The target was a glycoside hydrolase family 95-like protein from Paenibacillus aceris.

Target sequence: MPGAWASGFIKGLRARGGFLVDLAWEKGRLSEATIQASRDGICTVRSSWPIVVVLNEEEIACSNMGQLTSFNVQHGNIYQIIAR

Starting minibinder: PSEEEIIEEIEKAMYEVLKSDINLDEMIKLSMLMEKYGLDFNIGELSSAYADYFYYKYEPGEYYEEYEEYWKEGEKEYKKTLKQLLEEAKKENQ

The two are predicted to dock like this:
Amino acid sequence: MPGAWASGFIKGLRARGGFLVDLAWEKGRLSEATIQASRDGICTVRSSWPIVVVLNEEEIACSNMGQLTSFNVQHGNIYQIIAR
Amino acid sequence: PSEEEIIEEIEKAMYEVLKSDINLDEMIKLSMLMEKYGLDFNIGELSSAYADYFYYKYEPGEYYEEYEEYWKEGEKEYKKTLKQLLEEAKKENQ
């Protein structure tokens, strides 16, 4: 198992729907994530903890169903995912 | 664990990340697994090639079947790269 200060990241993970995901974690928990959209549409994120989605420093509206959080995206925008 | 067991563990974790929408839990698990084995490379490049193979294998579309040879070649390169990275990590841990 990692030590008490374990941390890591993923950079440039290409996910279904044309999304580019960067993600950092510390002690097995989300530290920061960003999602860049390559087209207009809806992005759906699954997480076992609550999240908020931020665009240009403003929280945007999301739909929630169980562990799924969905929000509208526009091509080229980068969305920050923050654990609540 | 054997080299083959480690490769299979990583492949399974990658599949869990790629089989659905963006799953933050599984992405963190994949990254932690890579840290456990001392693997330090660009997961994004590897996941793109492997995603097409997994979509072809488990959720095939007409488009992906036409390119089967390219996806199988990508899988071979992914496994070769992982074996090389594991060998490098073993040398550093002696």

Nothing was measured in the laboratory; every structure and outcome here is a computed prediction.

## Round 1

Asn23Gln, Met27Gln and Glu59Gln altered three binder contacts: Asn23 lay against target Arg46, Met27 against Leu13, Val21 and Leu23, and Glu59 formed a salt bridge with Arg16. The predicted verdict was greatly reduced binding. No reliable pose emerged. Placing a polar amide among hydrophobic side chains was a plausible cause.

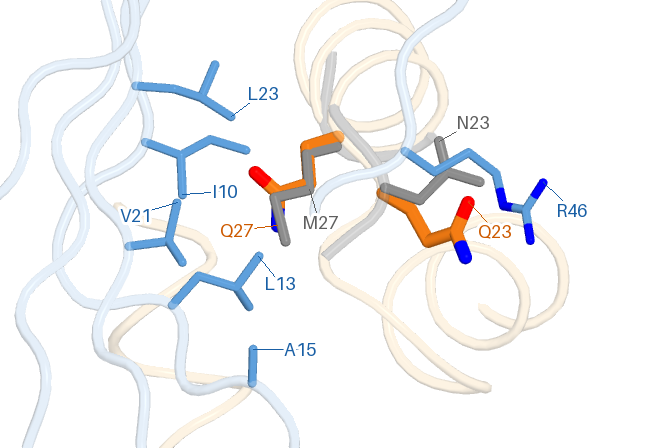
Met27Gln and Asn23Gln near target Leu13, Val21, Leu23 and Arg46, with old side chains gray, new ones orange and target residues blue. Throughout, dashed lines are the polar contacts of just the one model drawn; a bond that most other predictions lack is treated as absent in the text.

## Round 2

Ile28Val and Ser31Thr changed the binder's second helix. Ile28 touched target Leu23, Trp25, Gly28, Leu30 and Trp49; Ser31 hydrogen-bonded to Trp25 and the Phe9 backbone. By the model's reckoning, the variant bound more weakly than the parent. Val28 reached only Leu23 and Leu30, and Thr31 lost the Phe9 bond, suggesting a poorer fit.

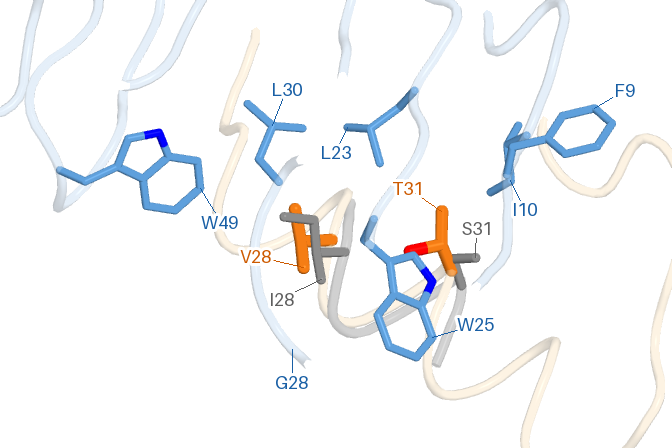
Ile28Val and Ser31Thr with target Phe9, Leu23, Trp25 and Leu30.

## Round 3

Leu24Ala, Ile28Glu and Met32Leu affected the same helix. Leu24 contacted target Leu23, Val45, Ser47 and Trp49, while Ile28 and Met32 shared Trp25 and Gly28. Against the parent, the variant was at a large predicted disadvantage. It found no dependable pose, probably because one hydrophobic anchor had shrunk and another had become charged.

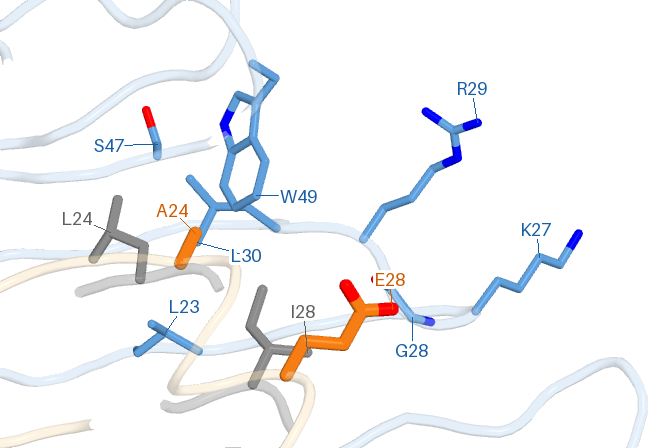
Leu24Ala and Ile28Glu, overlaid on the parent's pose, near target Leu23, Leu30 and Trp49.

## Round 4

Asp21Ser replaced a loop residue touching target Thr44, and Ser31Pro removed the hydroxyl beside Phe9 and Trp25. The computed verdict was much weaker binding. Ser21 only grazed Thr44, and Pro31 met target Trp5 and Trp25 without hydrogen bonding. Proline may also have distorted the helix.

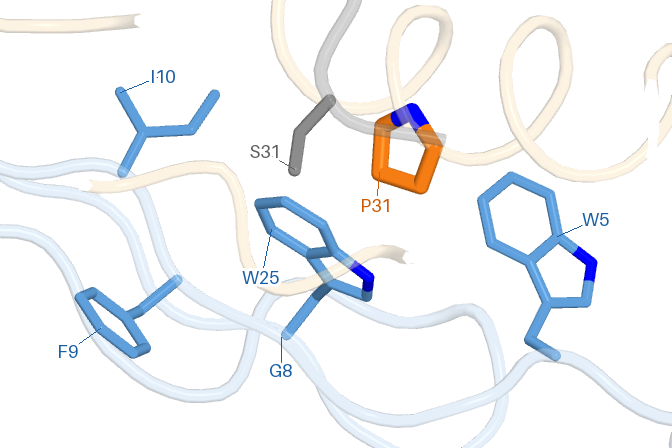
Ser31Pro with target Trp5, Phe9 and Trp25.

## Round 5

Lys19Val, Ser31Val and Glu59Trp replaced Ser31 and two partners of target Arg16, held through Lys19's backbone and Glu59's carboxylate. The model judged this variant a weaker binder than the parent. Both bonds to Arg16 disappeared, and Val31 touched only target Ile10. Lost polar bonds offered a likely explanation.

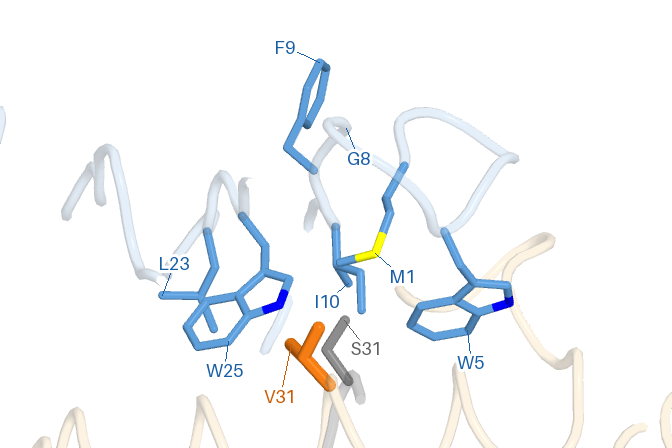
Ser31Val with target Phe9, Ile10 and Trp25.

## Round 6

Leu24Gln made a hydrophobic contact with target Val45 polar, while Asn42His and Gly44Gln changed residues skimming target Lys11. In predicted binding, the parent held a large advantage. The pose shifted, bringing His42 and Gln44 against target Phe9. Gln24 hydrogen-bonded to target Ser47 but gave up Leu23, Val45 and Trp49, apparently a poor exchange.

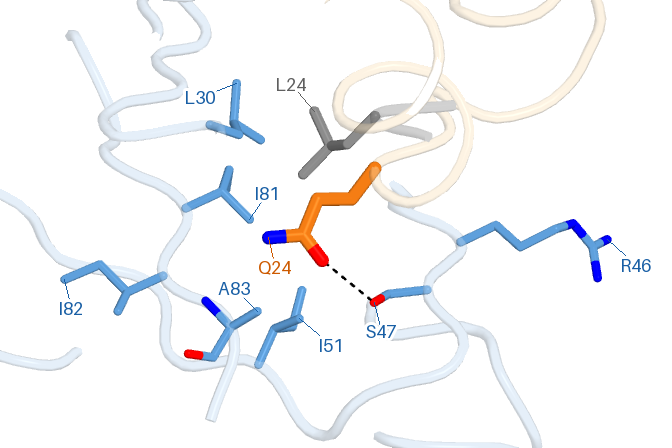
Leu24Gln with target Leu30, Arg46, Ser47 and Ile81.

## Round 7

Asp21Gly, Ser31Asn and Gly44Ala changed residues lying by target Thr44, Trp25 and Gly12, respectively. The predicted verdict was reduced binding. Gly21 left Thr44, and Ala44 settled against target Lys11 and Gly12. Asn31, although polar, made neither of serine's hydrogen bonds, suggesting that size and geometry mattered there.

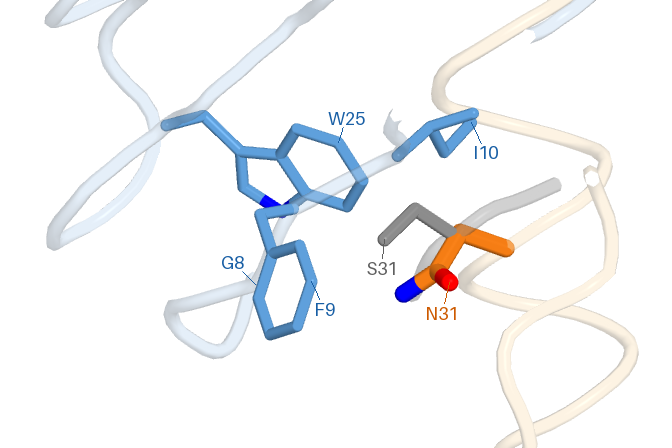
Ser31Asn with target Phe9, Ile10 and Trp25.

## Round 8

Leu18Arg and Glu35Arg introduced two arginines. Leu18 had only brushed target Arg14 and Arg16, and Glu35 rested on Trp25. By the model's reckoning, the variant was a stronger binder, and it became the parent. Arg18 hydrogen-bonded to the target backbone at Arg14, and Arg35 at Ser7; binder Ile43 also gained a backbone bond with Lys11. Arginine's long reach probably suited these exposed carbonyls, though neither mutation was tested alone.

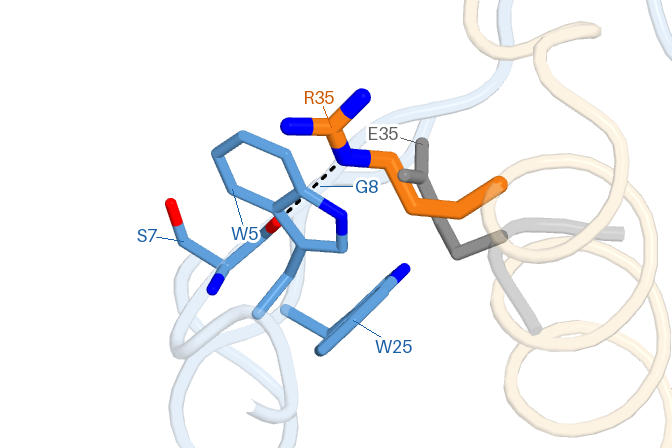
Glu35Arg with target Trp5, Ser7 and Trp25.

## Round 9

Leu24Lys, Asp25Tyr and Lys36Asn came next. Leu24 lay on target Val45, Asp25 hydrogen-bonded to Ser48, and Lys36 hardly reached Met1. The comparison of computed binding strongly favored the parent. The variant could not be placed reliably. A charge at hydrophobic position 24, or removal of Asp25's carboxylate, could have been responsible.

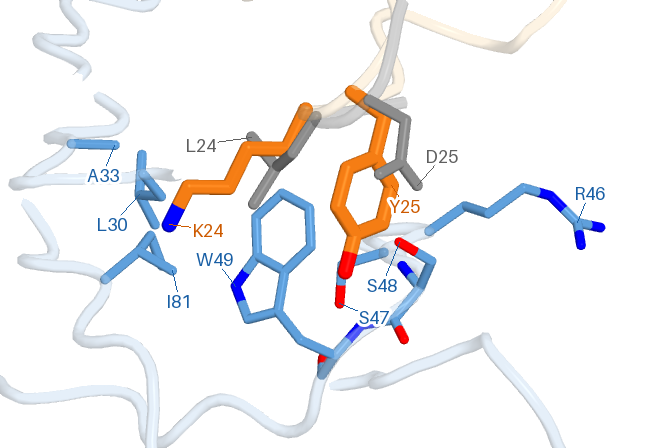
Leu24Lys and Asp25Tyr, overlaid on the parent's pose, near target Arg46, Ser48 and Trp49.

## Round 10

Arg18Gln and Arg35His replaced the arginines bonded to the target backbone, and Leu24Phe enlarged the residue on target Val45. The predicted verdict was essentially unchanged binding, and the parent was kept. Both arginine bonds vanished, but Phe24 contacted target Leu30, Ala33, Val45 and Ile81. Broader hydrophobic packing may have offset the loss.

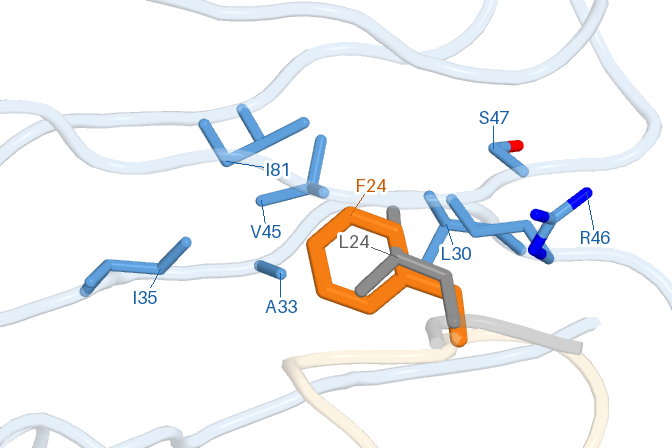
Leu24Phe with target Leu30, Ala33, Val45 and Ile81.

## Round 11

Phe41Ile and Ile43Arg altered a binder loop. Phe41 lightly touched target Phe9, Ile10 and Lys11; Ile43 rested on Ile10 and paired with Lys11's backbone. The model rated the variant a far weaker binder. Ile41 reached Ile10, but Arg43 made no lasting contact. Charge beside Ile10 may have unseated the loop.

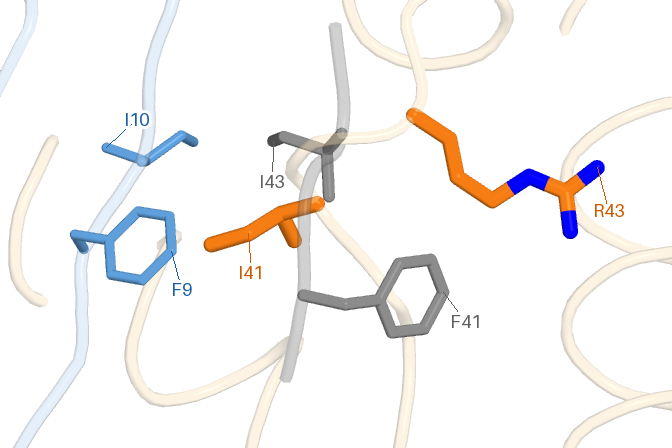
Ile43Arg and Phe41Ile near target Phe9 and Ile10, with the parent overlaid on the new pose.

## Round 12

Met14Phe, Gly44Ser and Phe54Trp changed marginal positions. Met14 had no consistent target contact, while Gly44 grazed target Lys11, Gly12 and Arg14, and Phe54 grazed Arg16. The predicted binding advantage went to the variant, which became the parent. All three new side chains touched the target only lightly. Binder Ile43 gained target Leu13, but other packing was lost, so the contacts did not explain the improvement.

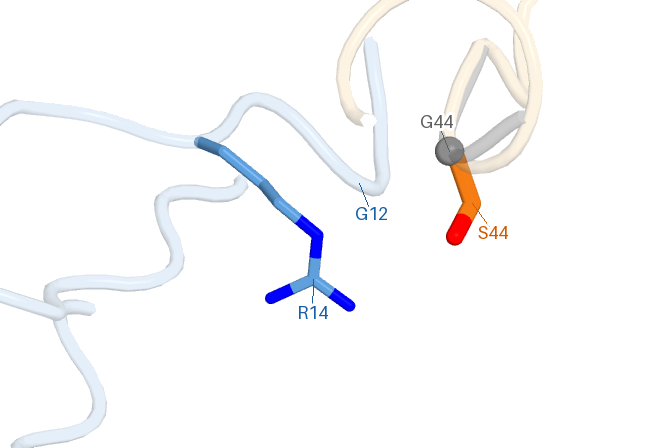
Gly44Ser with target Gly12 and Arg14.

## Round 13

Asn42Asp changed a residue skimming target Lys11, and Asp52Glu one outside the interface. The computed verdict was about the same binding, so the parent remained. Asp42 formed no salt bridge with Lys11, and Glu52 stayed clear, consistent with both positions being peripheral.

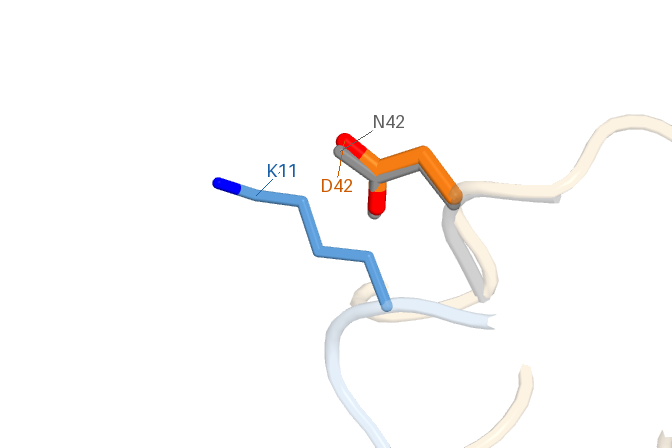
Asn42Asp with target Lys11.

## Round 14

Phe14Glu, Phe41Arg and Ser47Lys added charges. In this parent, Phe14 brushed target Leu13, Phe41 lay on Phe9 and paired with Lys11's backbone, and binder Ser47 touched Leu13 and hydrogen-bonded to Arg14's backbone. By the model's reckoning, the variant bound far more weakly. Glu14 and Arg41 lost contact, and Lys47 lost the hydrogen bond, suggesting that this strand accommodated the charges poorly.

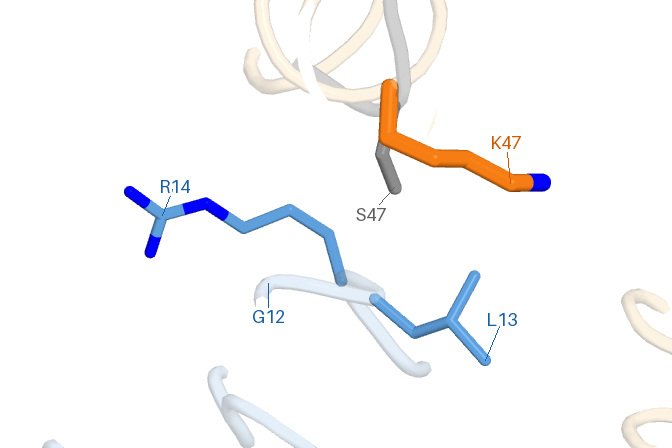
Ser47Lys with target Gly12, Leu13 and Arg14.

## Round 15

Asn23Asp changed the residue against target Arg46, Ser47Ala removed the hydroxyl by target Arg14, and Glu75Lys lay away from the interface. In predicted binding, the parent came out far ahead. Asp23 gained a salt bridge to Arg46, but Ala47 lost its hydrogen bond, and binder Val17, Leu30 and Ile43 left target Leu13. The hydroxyl may have held this region in place.

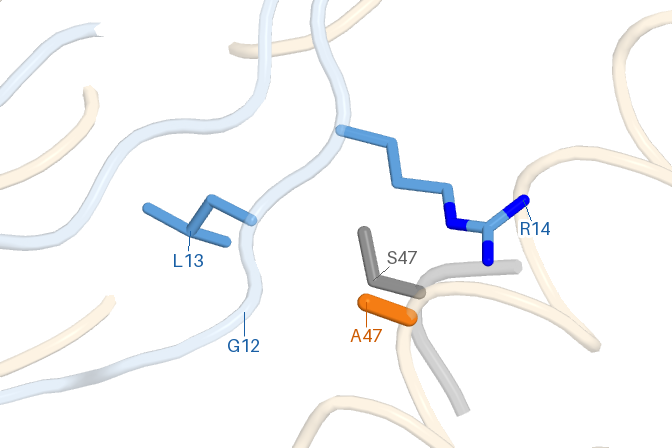
Ser47Ala with target Gly12, Leu13 and Arg14.

## Round 16

Arg18Gln and Ser47Glu replaced two residues bonded to target Arg14's backbone, and Glu59Leu one now barely reaching Arg16. The predicted verdict was greatly reduced binding. Gln18 kept its Arg14 bond and Leu59 made no contact. Glu47 touched Arg14 with neither a hydrogen bond nor a salt bridge, again suggesting a need for serine.

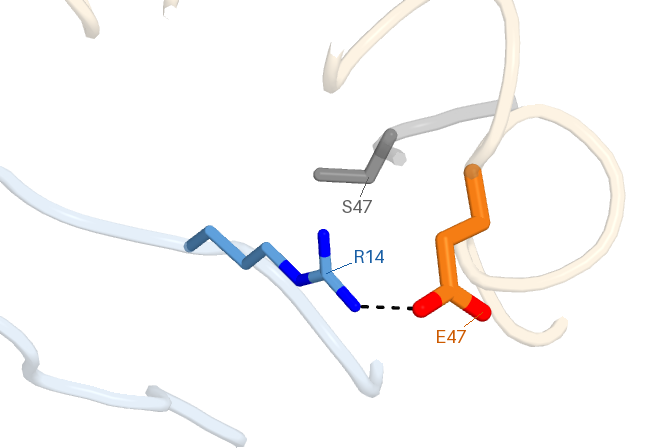
Ser47Glu beside target Arg14, with the parent overlaid on the new pose.

## Round 17

Leu30Met, Phe41Leu and Glu59Arg changed binder residues near target Leu13, Phe9 and Arg16, respectively. The model ranked the variant below the parent for binding. Met30 packed loosely and Arg59 made no contact. Leu41 retained Phe9 but lost Lys11, including the backbone bond, so the aromatic ring may have helped position the loop.

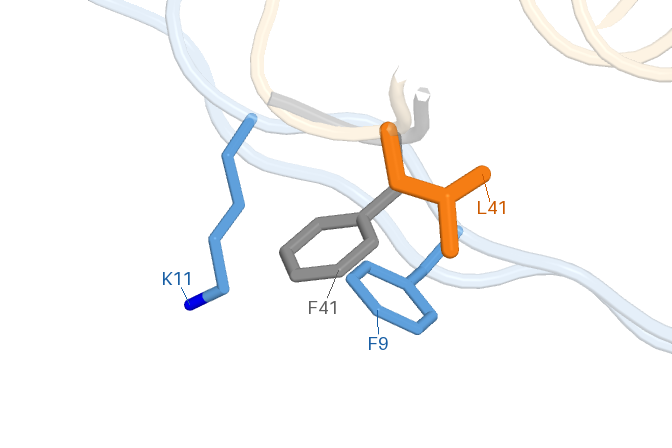
Phe41Leu with target Phe9 and Lys11.

## Round 18

Lys19Arg changed a residue whose backbone bonded to target Arg16, and Leu30Val shortened one resting on target Leu13. Against the parent, predicted binding was roughly a tie, and the parent stayed. Arg19 preserved the backbone bond and Val30 touched target Ile10 instead, so both conservative changes appeared tolerable.

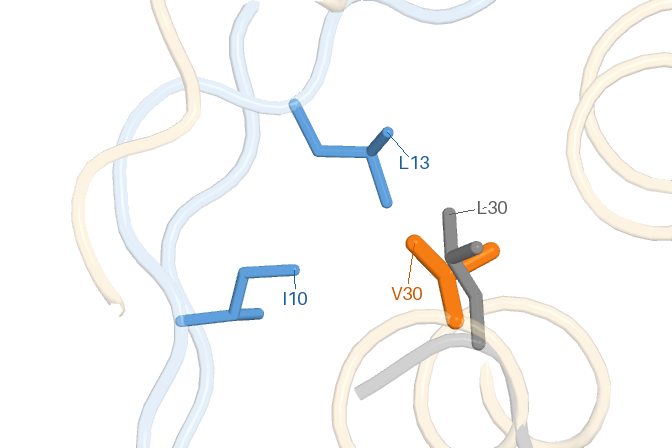
Leu30Val with target Ile10 and Leu13.

## What the predictions favor

The best design came from round 12 and carried Met14Phe, Leu18Arg, Glu35Arg, Gly44Ser and Phe54Trp. It was predicted to bind far better than the starting design, with a confidently modelled interface.

Final sequence: PSEEEIIEEIEKAFYEVRKSDINLDEMIKLSMLMRKYGLDFNISELSSAYADYWYYKYEPGEYYEEYEEYWKEGEKEYKKTLKQLLEEAKKENQ

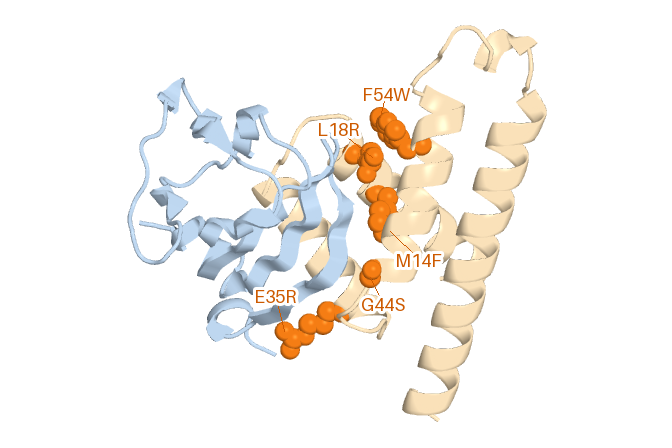
The final complex, with the target pale blue, the binder pale orange and side chains that differ from the start as orange spheres.

The predictions favored hydrophobic binder side chains over the target's strands: Ile22 and leucine or phenylalanine at 24 on target Val45, Met27 and Ile28 around Leu23, Phe41 on Phe9, and Ile43 on Ile10 and Leu13. Backbone bonds joined binder positions 22 and 24 to target Arg46, and 41 and 43 to Lys11.

Among polar binder residues, the predictions favored Ser31 by target Trp25, Ser47 by Arg14 and Asp25 by Ser48. Arginines at 18 and 35 usefully reached the target backbone, although they could be replaced alongside Leu24Phe.

Because mutations came in groups, individual effects remained inferences. The changes to avoid, on these predictions, were shrinking the hydrophobic anchors, making them polar or charged, and replacing Ser31 or Ser47, even with a residue whose charge complemented the target.